The target is a winged helix-turn-helix DNA-binding protein from Bacillales, possibly just one domain of it: MNDTLRITNVLNDDTRLSIYEYISKKHNGVNVQEIATQFNIHPNVARLHLSKLEDIGMVNSHIQKNKKGGRPFRI

The starting binder is a 124-residue nanobody: QVQLVESGGGLVQPGGSLRLSCAASGFTFIAIEAAWFRQAPGKEREGVSWLRTFSGRTTYVDSVKDRFTISRHNANNTVYLQMNMLKPEDTAIYYCAAEGINGDNPLAGPEVYWGQGTQVTVSS

Predicted structure:
Amino acid sequence: MNDTLRITNVLNDDTRLSIYEYISKKHNGVNVQEIATQFNIHPNVARLHLSKLEDIGMVNSHIQKNKKGGRPFRI
Amino acid sequence: QVQLVESGGGLVQPGGSLRLSCAASGFTFIAIEAAWFRQAPGKEREGVSWLRTFSGRTTYVDSVKDRFTISRHNANNTVYLQMNMLKPEDTAIYYCAAEGINGDNPLAGPEVYWGQGTQVTVSS
């Protein structure tokens, strides 16, 4: 399956596309709680959307060595 | 409650290999990302490798690239770190970490869990 088709399938969710666009407007990244609040969805649902965006390389984040604040997700 | 337990550490000669394991005990734990960190004596804990559990995509720090491989067995709660061509500077306590959803308390949202660590010593 080519990357163009895979990217198209990930972005074929209205909420997920809106989440991507929201993150693109934030210079310092966003955490899961901010996404959950902004879109009125459970943090687990927000995290699933973010994981699908991460899988195609459009958003980046990793487990960090400390727990201060929520970790940021960035383009 | 989710607990992570590392195993497979020990003493090995330079150039040798070790395979670390990280087992989760939390039967409804749905892992989203797994990672290995390490802490050498007198140093801060640093990330070593990350695995996105859904896609299988992996990331490594440059100092271990091509020597270490993070992996996860199909449909189990065990994450591995295969360490080859070990060097004295790899000596550290190795910790596994996992981000996931606790099915026993899903309303808490995703959280990151840490293991207790396993010692790896690379010495003649």

Residues are numbered sequentially along each chain, without an antibody scheme. Every structure and binding outcome here comes from computation, and nothing has been measured.

The site combines a helical surface of the target, including Pro43, Asn44, Arg47, Ser51, Glu54 and Asp55, with a loop containing His62, Ile63, Lys65 and Arg71. The nanobody meets it with all three CDRs and part of its framework. Each trial alters the incumbent, the best design so far, and is compared with it.

Trial 1, E33I + R52K + G109S, ranks far worse. In the incumbent, CDR1 Glu33 forms a salt bridge with target Arg71, CDR2 Arg52 forms one with target Glu54, and CDR3 Gly109 grazes target His42 and Asn44. The variant has no reliable pose. Isoleucine cannot replace glutamate's charge, but this trial cannot single out any one change.

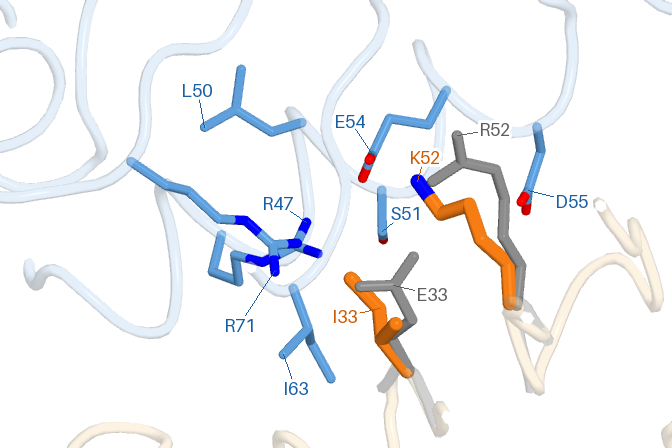
R52K and E33I laid onto the earlier pose near target Arg47, Glu54, Ile63 and Arg71, with old side chains gray, new ones orange and target residues blue. Only one of the repeated predictions is pictured each time, with dashes for its possible hydrogen bonds; a bond that most other predictions lack is treated as absent in the text.

In trial 2, I101Y has a strongly negative predicted effect. Ile101 in CDR3 rests against target Asn44, while the tyrosine variant cannot be placed with confidence. A large ring may not fit where the compact aliphatic side chain sits.

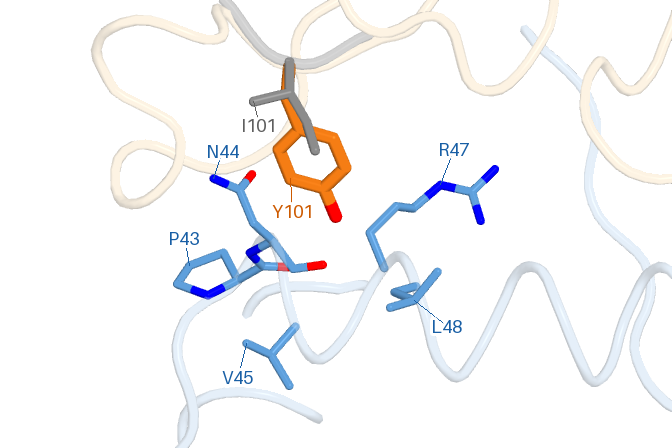
I101Y laid onto the earlier pose beside target Asn44, Arg47 and Leu48.

Trial 3 tries P110H, which is computed to be unfavorable. CDR3 Pro110 nestles against target Pro43, Asn44 and Arg47, and histidine leaves the binding mode uncertain. Proline offers both a small nonpolar surface and a constrained backbone, and either could matter here.

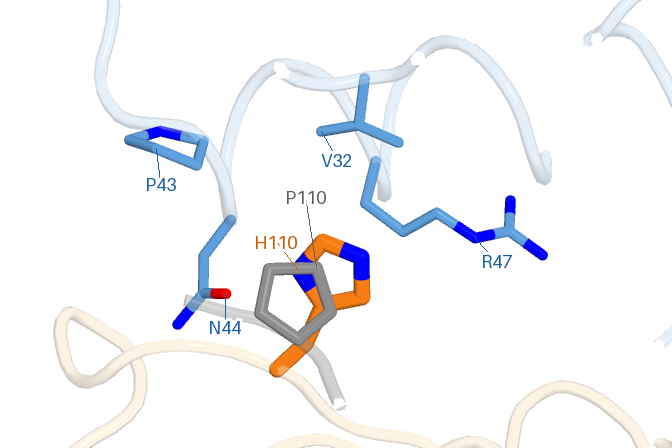
P110H with target Val32, Pro43, Asn44 and Arg47.

With I32L, trial 4 ranks better. Both side chains at this CDR1 position lie against target Arg47, so the local contacts do little to explain the gain. Elsewhere, binder Arg57 gains a hydrogen bond to the backbone of target Glu54, perhaps through a small shift in seating. The Leu32 design becomes the incumbent.

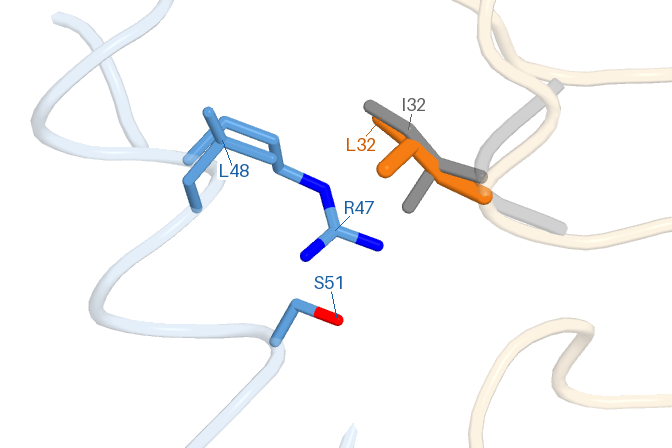
I32L with target Arg47, Leu48 and Ser51.

I101R, in trial 5, is computed to be highly unfavorable. It replaces the isoleucine resting on target Asn44, and no dependable pose emerges. Arginine, like tyrosine, is larger and more polar, and it would also bring positive charge toward the helix carrying target Arg47.

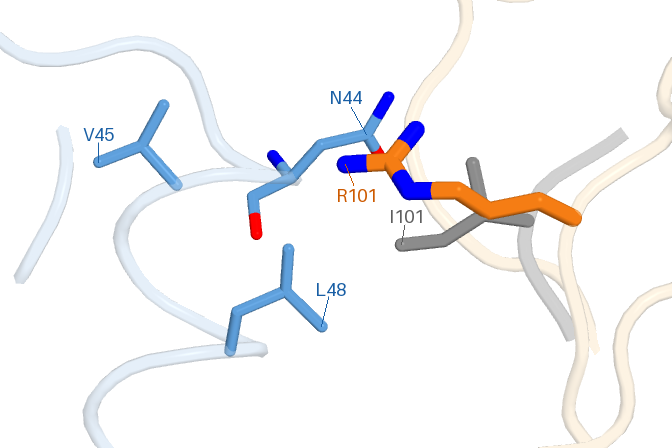
I101R laid onto the earlier pose near target Asn44, Val45 and Leu48.

Trial 6 makes E33Y, and the predicted effect is sharply negative. Besides pairing with target Arg71, binder Glu33 packs against target His62 and Ile63, hydrogen bonding to the former and to the backbone of the latter. Tyrosine is bulky and neutral, so it probably cannot sustain this network, and its complex is poorly defined.

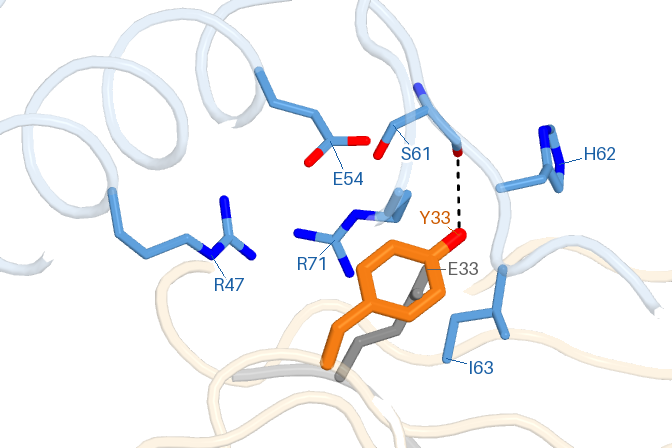
E33Y with target His62, Ile63 and Arg71.

Trial 7, S55G, ranks much worse. In the incumbent, CDR2 Ser55 leans on target Asp55, whereas the glycine variant finds no convincing pose. So modest a contact hardly explains the size of the drop, and added loop flexibility may contribute.

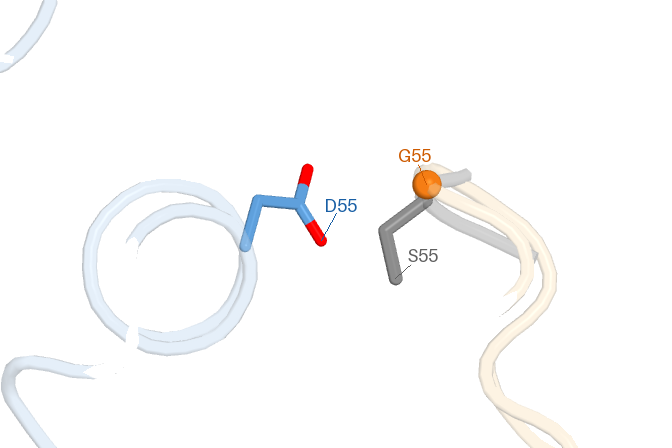
S55G laid onto the earlier pose next to target Asp55.

For G109L in trial 8, the predicted effect is negative. Where glycine only brushes target His42 and Asn44, leucine packs against target Pro43, and binder Ala108 gains a backbone hydrogen bond to target Asn44. However, binder Arg57 now lies near target Arg6, a possible source of repulsion. New contacts do not guarantee a better design.

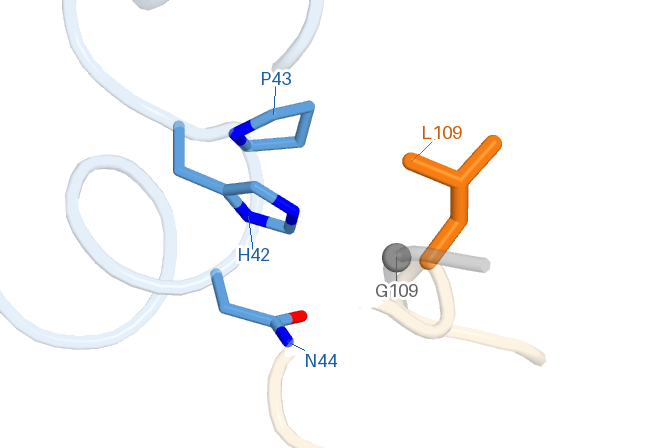
G109L with target His42, Pro43 and Asn44.

Trial 9 combines L32Y + P106L + P110K and is computed to be very unfavorable. The incumbent has Leu32 on target Arg47, the backbone of Pro106 hydrogen bonded to target Asn44, and Pro110 against the same helix. The variant's pose is unresolved. Losing both prolines could loosen CDR3, and lysine may repel target Arg47, but the effects cannot be separated.

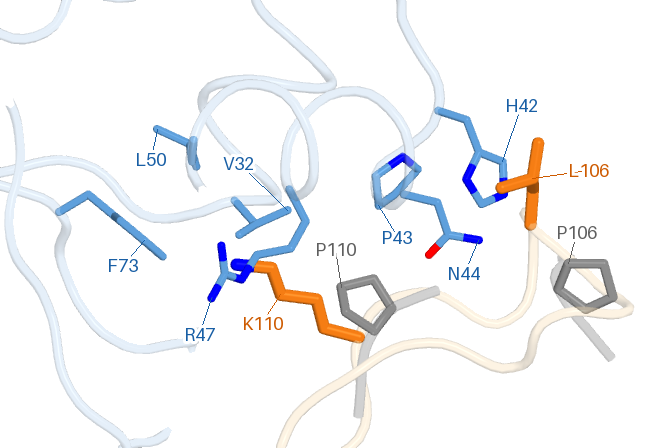
P110K and P106L laid onto the earlier pose near target Pro43, Asn44 and Arg47.

E33L ranks far worse in trial 10, with no trustworthy pose. Leucine is close to glutamate in size, yet its side chain can neither hydrogen bond to the target's His62 and Ile63 nor pair with its Arg71. Together with the tyrosine result, this suggests that the carboxylate itself matters.

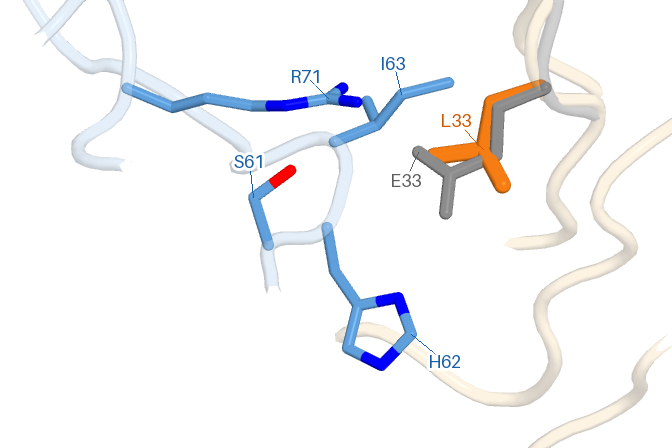
E33L laid onto the earlier pose beside target His62, Ile63 and Arg71.

In trial 11, G109P has a large negative predicted effect. Glycine's light contact with target His42 and Asn44 gives way to an uncertain complex. Since leucine also loses here, CDR3 may need a backbone shape that glycine adopts most easily.

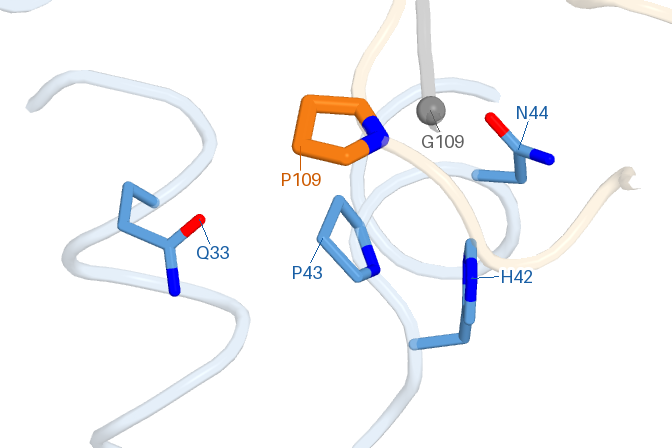
G109P laid onto the earlier pose near target His42, Pro43 and Asn44.

Trial 12 tests R52K alone, and the predicted effect is positive. Lysine keeps arginine's packing and salt bridge with target Glu54, along with the hydrogen bond to the backbone of target Ser61. It also comes near the like charges of target Arg47 and Arg71, so the contacts leave the gain unexplained, though the slimmer tip may fit better. Lys52 joins Leu32 in the incumbent, which suggests that trial 1 suffered from its other changes.

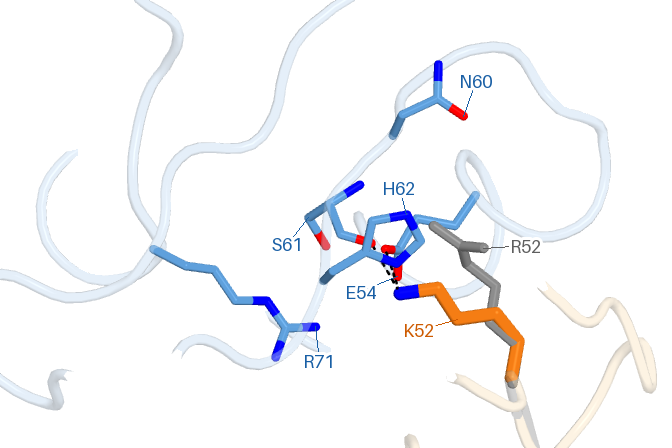
R52K with target Glu54, Ser61 and Arg71.

K52T, in trial 13, ranks much worse. Short, neutral threonine makes no stable contact, giving up lysine's bonds to target Glu54 and Ser61. CDR3 also loses packing: Glu99 against target Arg47, Ile101 against target Leu48, and Pro110 against target Pro43. A long, positive side chain at position 52 seems to help seat the wider interface.

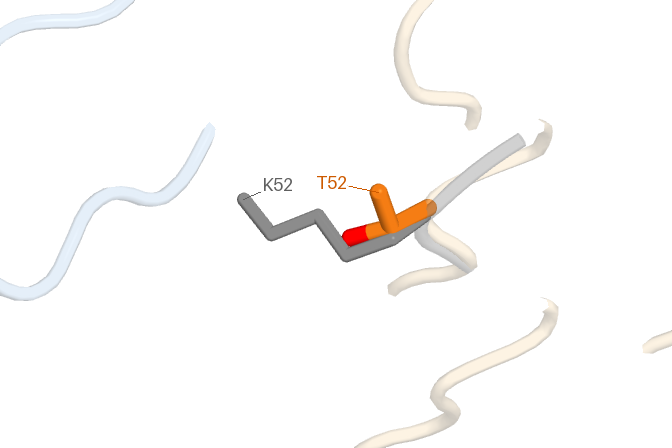
K52T with the old binder laid onto the new pose and no target residue close enough to draw.

Trial 14, L32Y + E111Q + V112L, is computed to be favorable. Tyr32 keeps leucine's contact with target Arg47 and also reaches target Ser51. In CDR3, Leu112 packs against target Ile63, which valine only skims, while neither glutamate nor glutamine at 111 makes lasting contact. Binder Lys52 is no longer close to target Arg47, though binder Ile101 loses contact with target Leu48. Fuller packing is a plausible cause, but no change is isolated, and all three enter the incumbent.

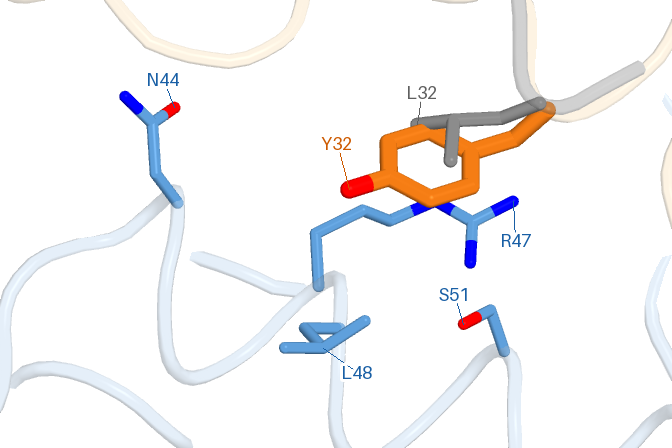
L32Y with target Asn44, Arg47, Leu48 and Ser51.

Trial 15 introduces P110D, with a strongly negative predicted effect. Aspartate forms a salt bridge with target Arg47 but gives up proline's packing against target Pro43 and Asn44. Binder Glu99 meanwhile shifts its packing from target Arg47 to Arg71. The new charge pair apparently cannot compensate for proline's shape, particularly as Arg47 already has Glu99 as a partner.

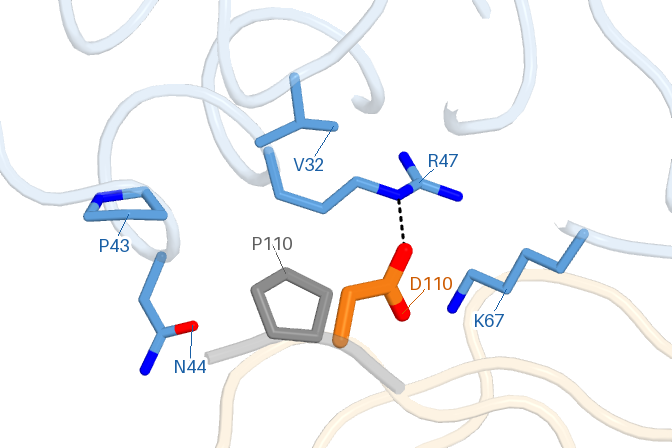
P110D with target Pro43, Asn44 and Arg47.

T53I ranks about the same in trial 16. Neither side chain at this CDR2 position holds a contact with the target. Binder Glu33 loses its hydrogen bond to target His62 and binder Thr59 stops packing there, so those particular contacts may be dispensable. The incumbent keeps Thr53.

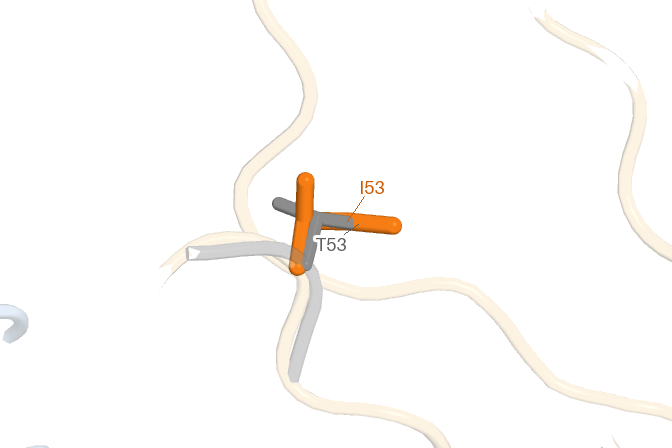
T53I, with no target residue close enough to draw.

Trial 17, Y32L + K52N + I101V, is computed to be highly unfavorable and yields no credible pose. It shortens the side chains that touch target Arg47 and Ser51 (Tyr32), Glu54 and Ser61 (Lys52), and Asn44 (Ile101). Losing the charge at 52 is a reasonable suspect given the threonine result, but the other changes may contribute.

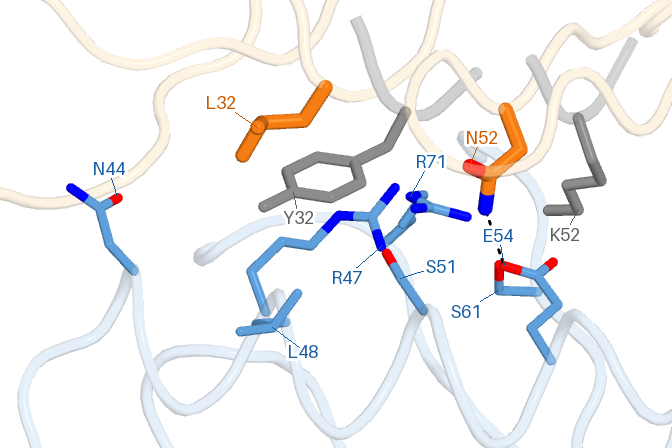
K52N and Y32L with target Arg47, Ser51, Glu54 and Ser61.

The best design is therefore the one from trial 14, which differs from the start by I32Y + R52K + E111Q + V112L. It ranks far better than the start, with moderate confidence in its predicted interface. Its sequence is: QVQLVESGGGLVQPGGSLRLSCAASGFTFIAYEAAWFRQAPGKEREGVSWLKTFSGRTTYVDSVKDRFTISRHNANNTVYLQMNMLKPEDTAIYYCAAEGINGDNPLAGPQLYWGQGTQVTVSS

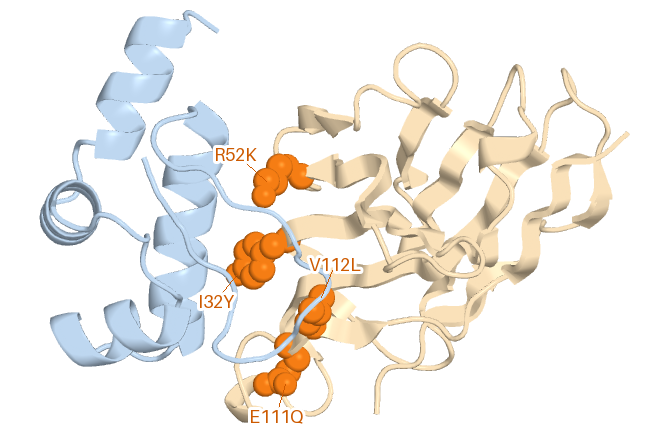
The final complex, with the target pale blue, the binder pale orange and side chains that differ from the start as orange spheres.

For this target, the predictions favor nonpolar packing around its Ile63, supplied by binder Ala35, Phe37, Trp50, Ala97 and Leu112, with complementary charges nearby. They favor glutamate at binder position 33 for target Arg71 and a long positive residue at 52, preferably lysine, for target Glu54. Binder Glu99 pairs with target Arg47 and Arg71, and binder Glu44 with target Lys65, although neither is varied here.

Along the target's helical surface, the predictions favor leucine or tyrosine at binder position 32, serine at 55, isoleucine at 101, glycine at 109 and proline at 110. They argue against neutral replacements at 33 or 52, glycine at 55, large polar residues at 101, leucine or proline at 109, and trading away Pro110, even for a new salt bridge.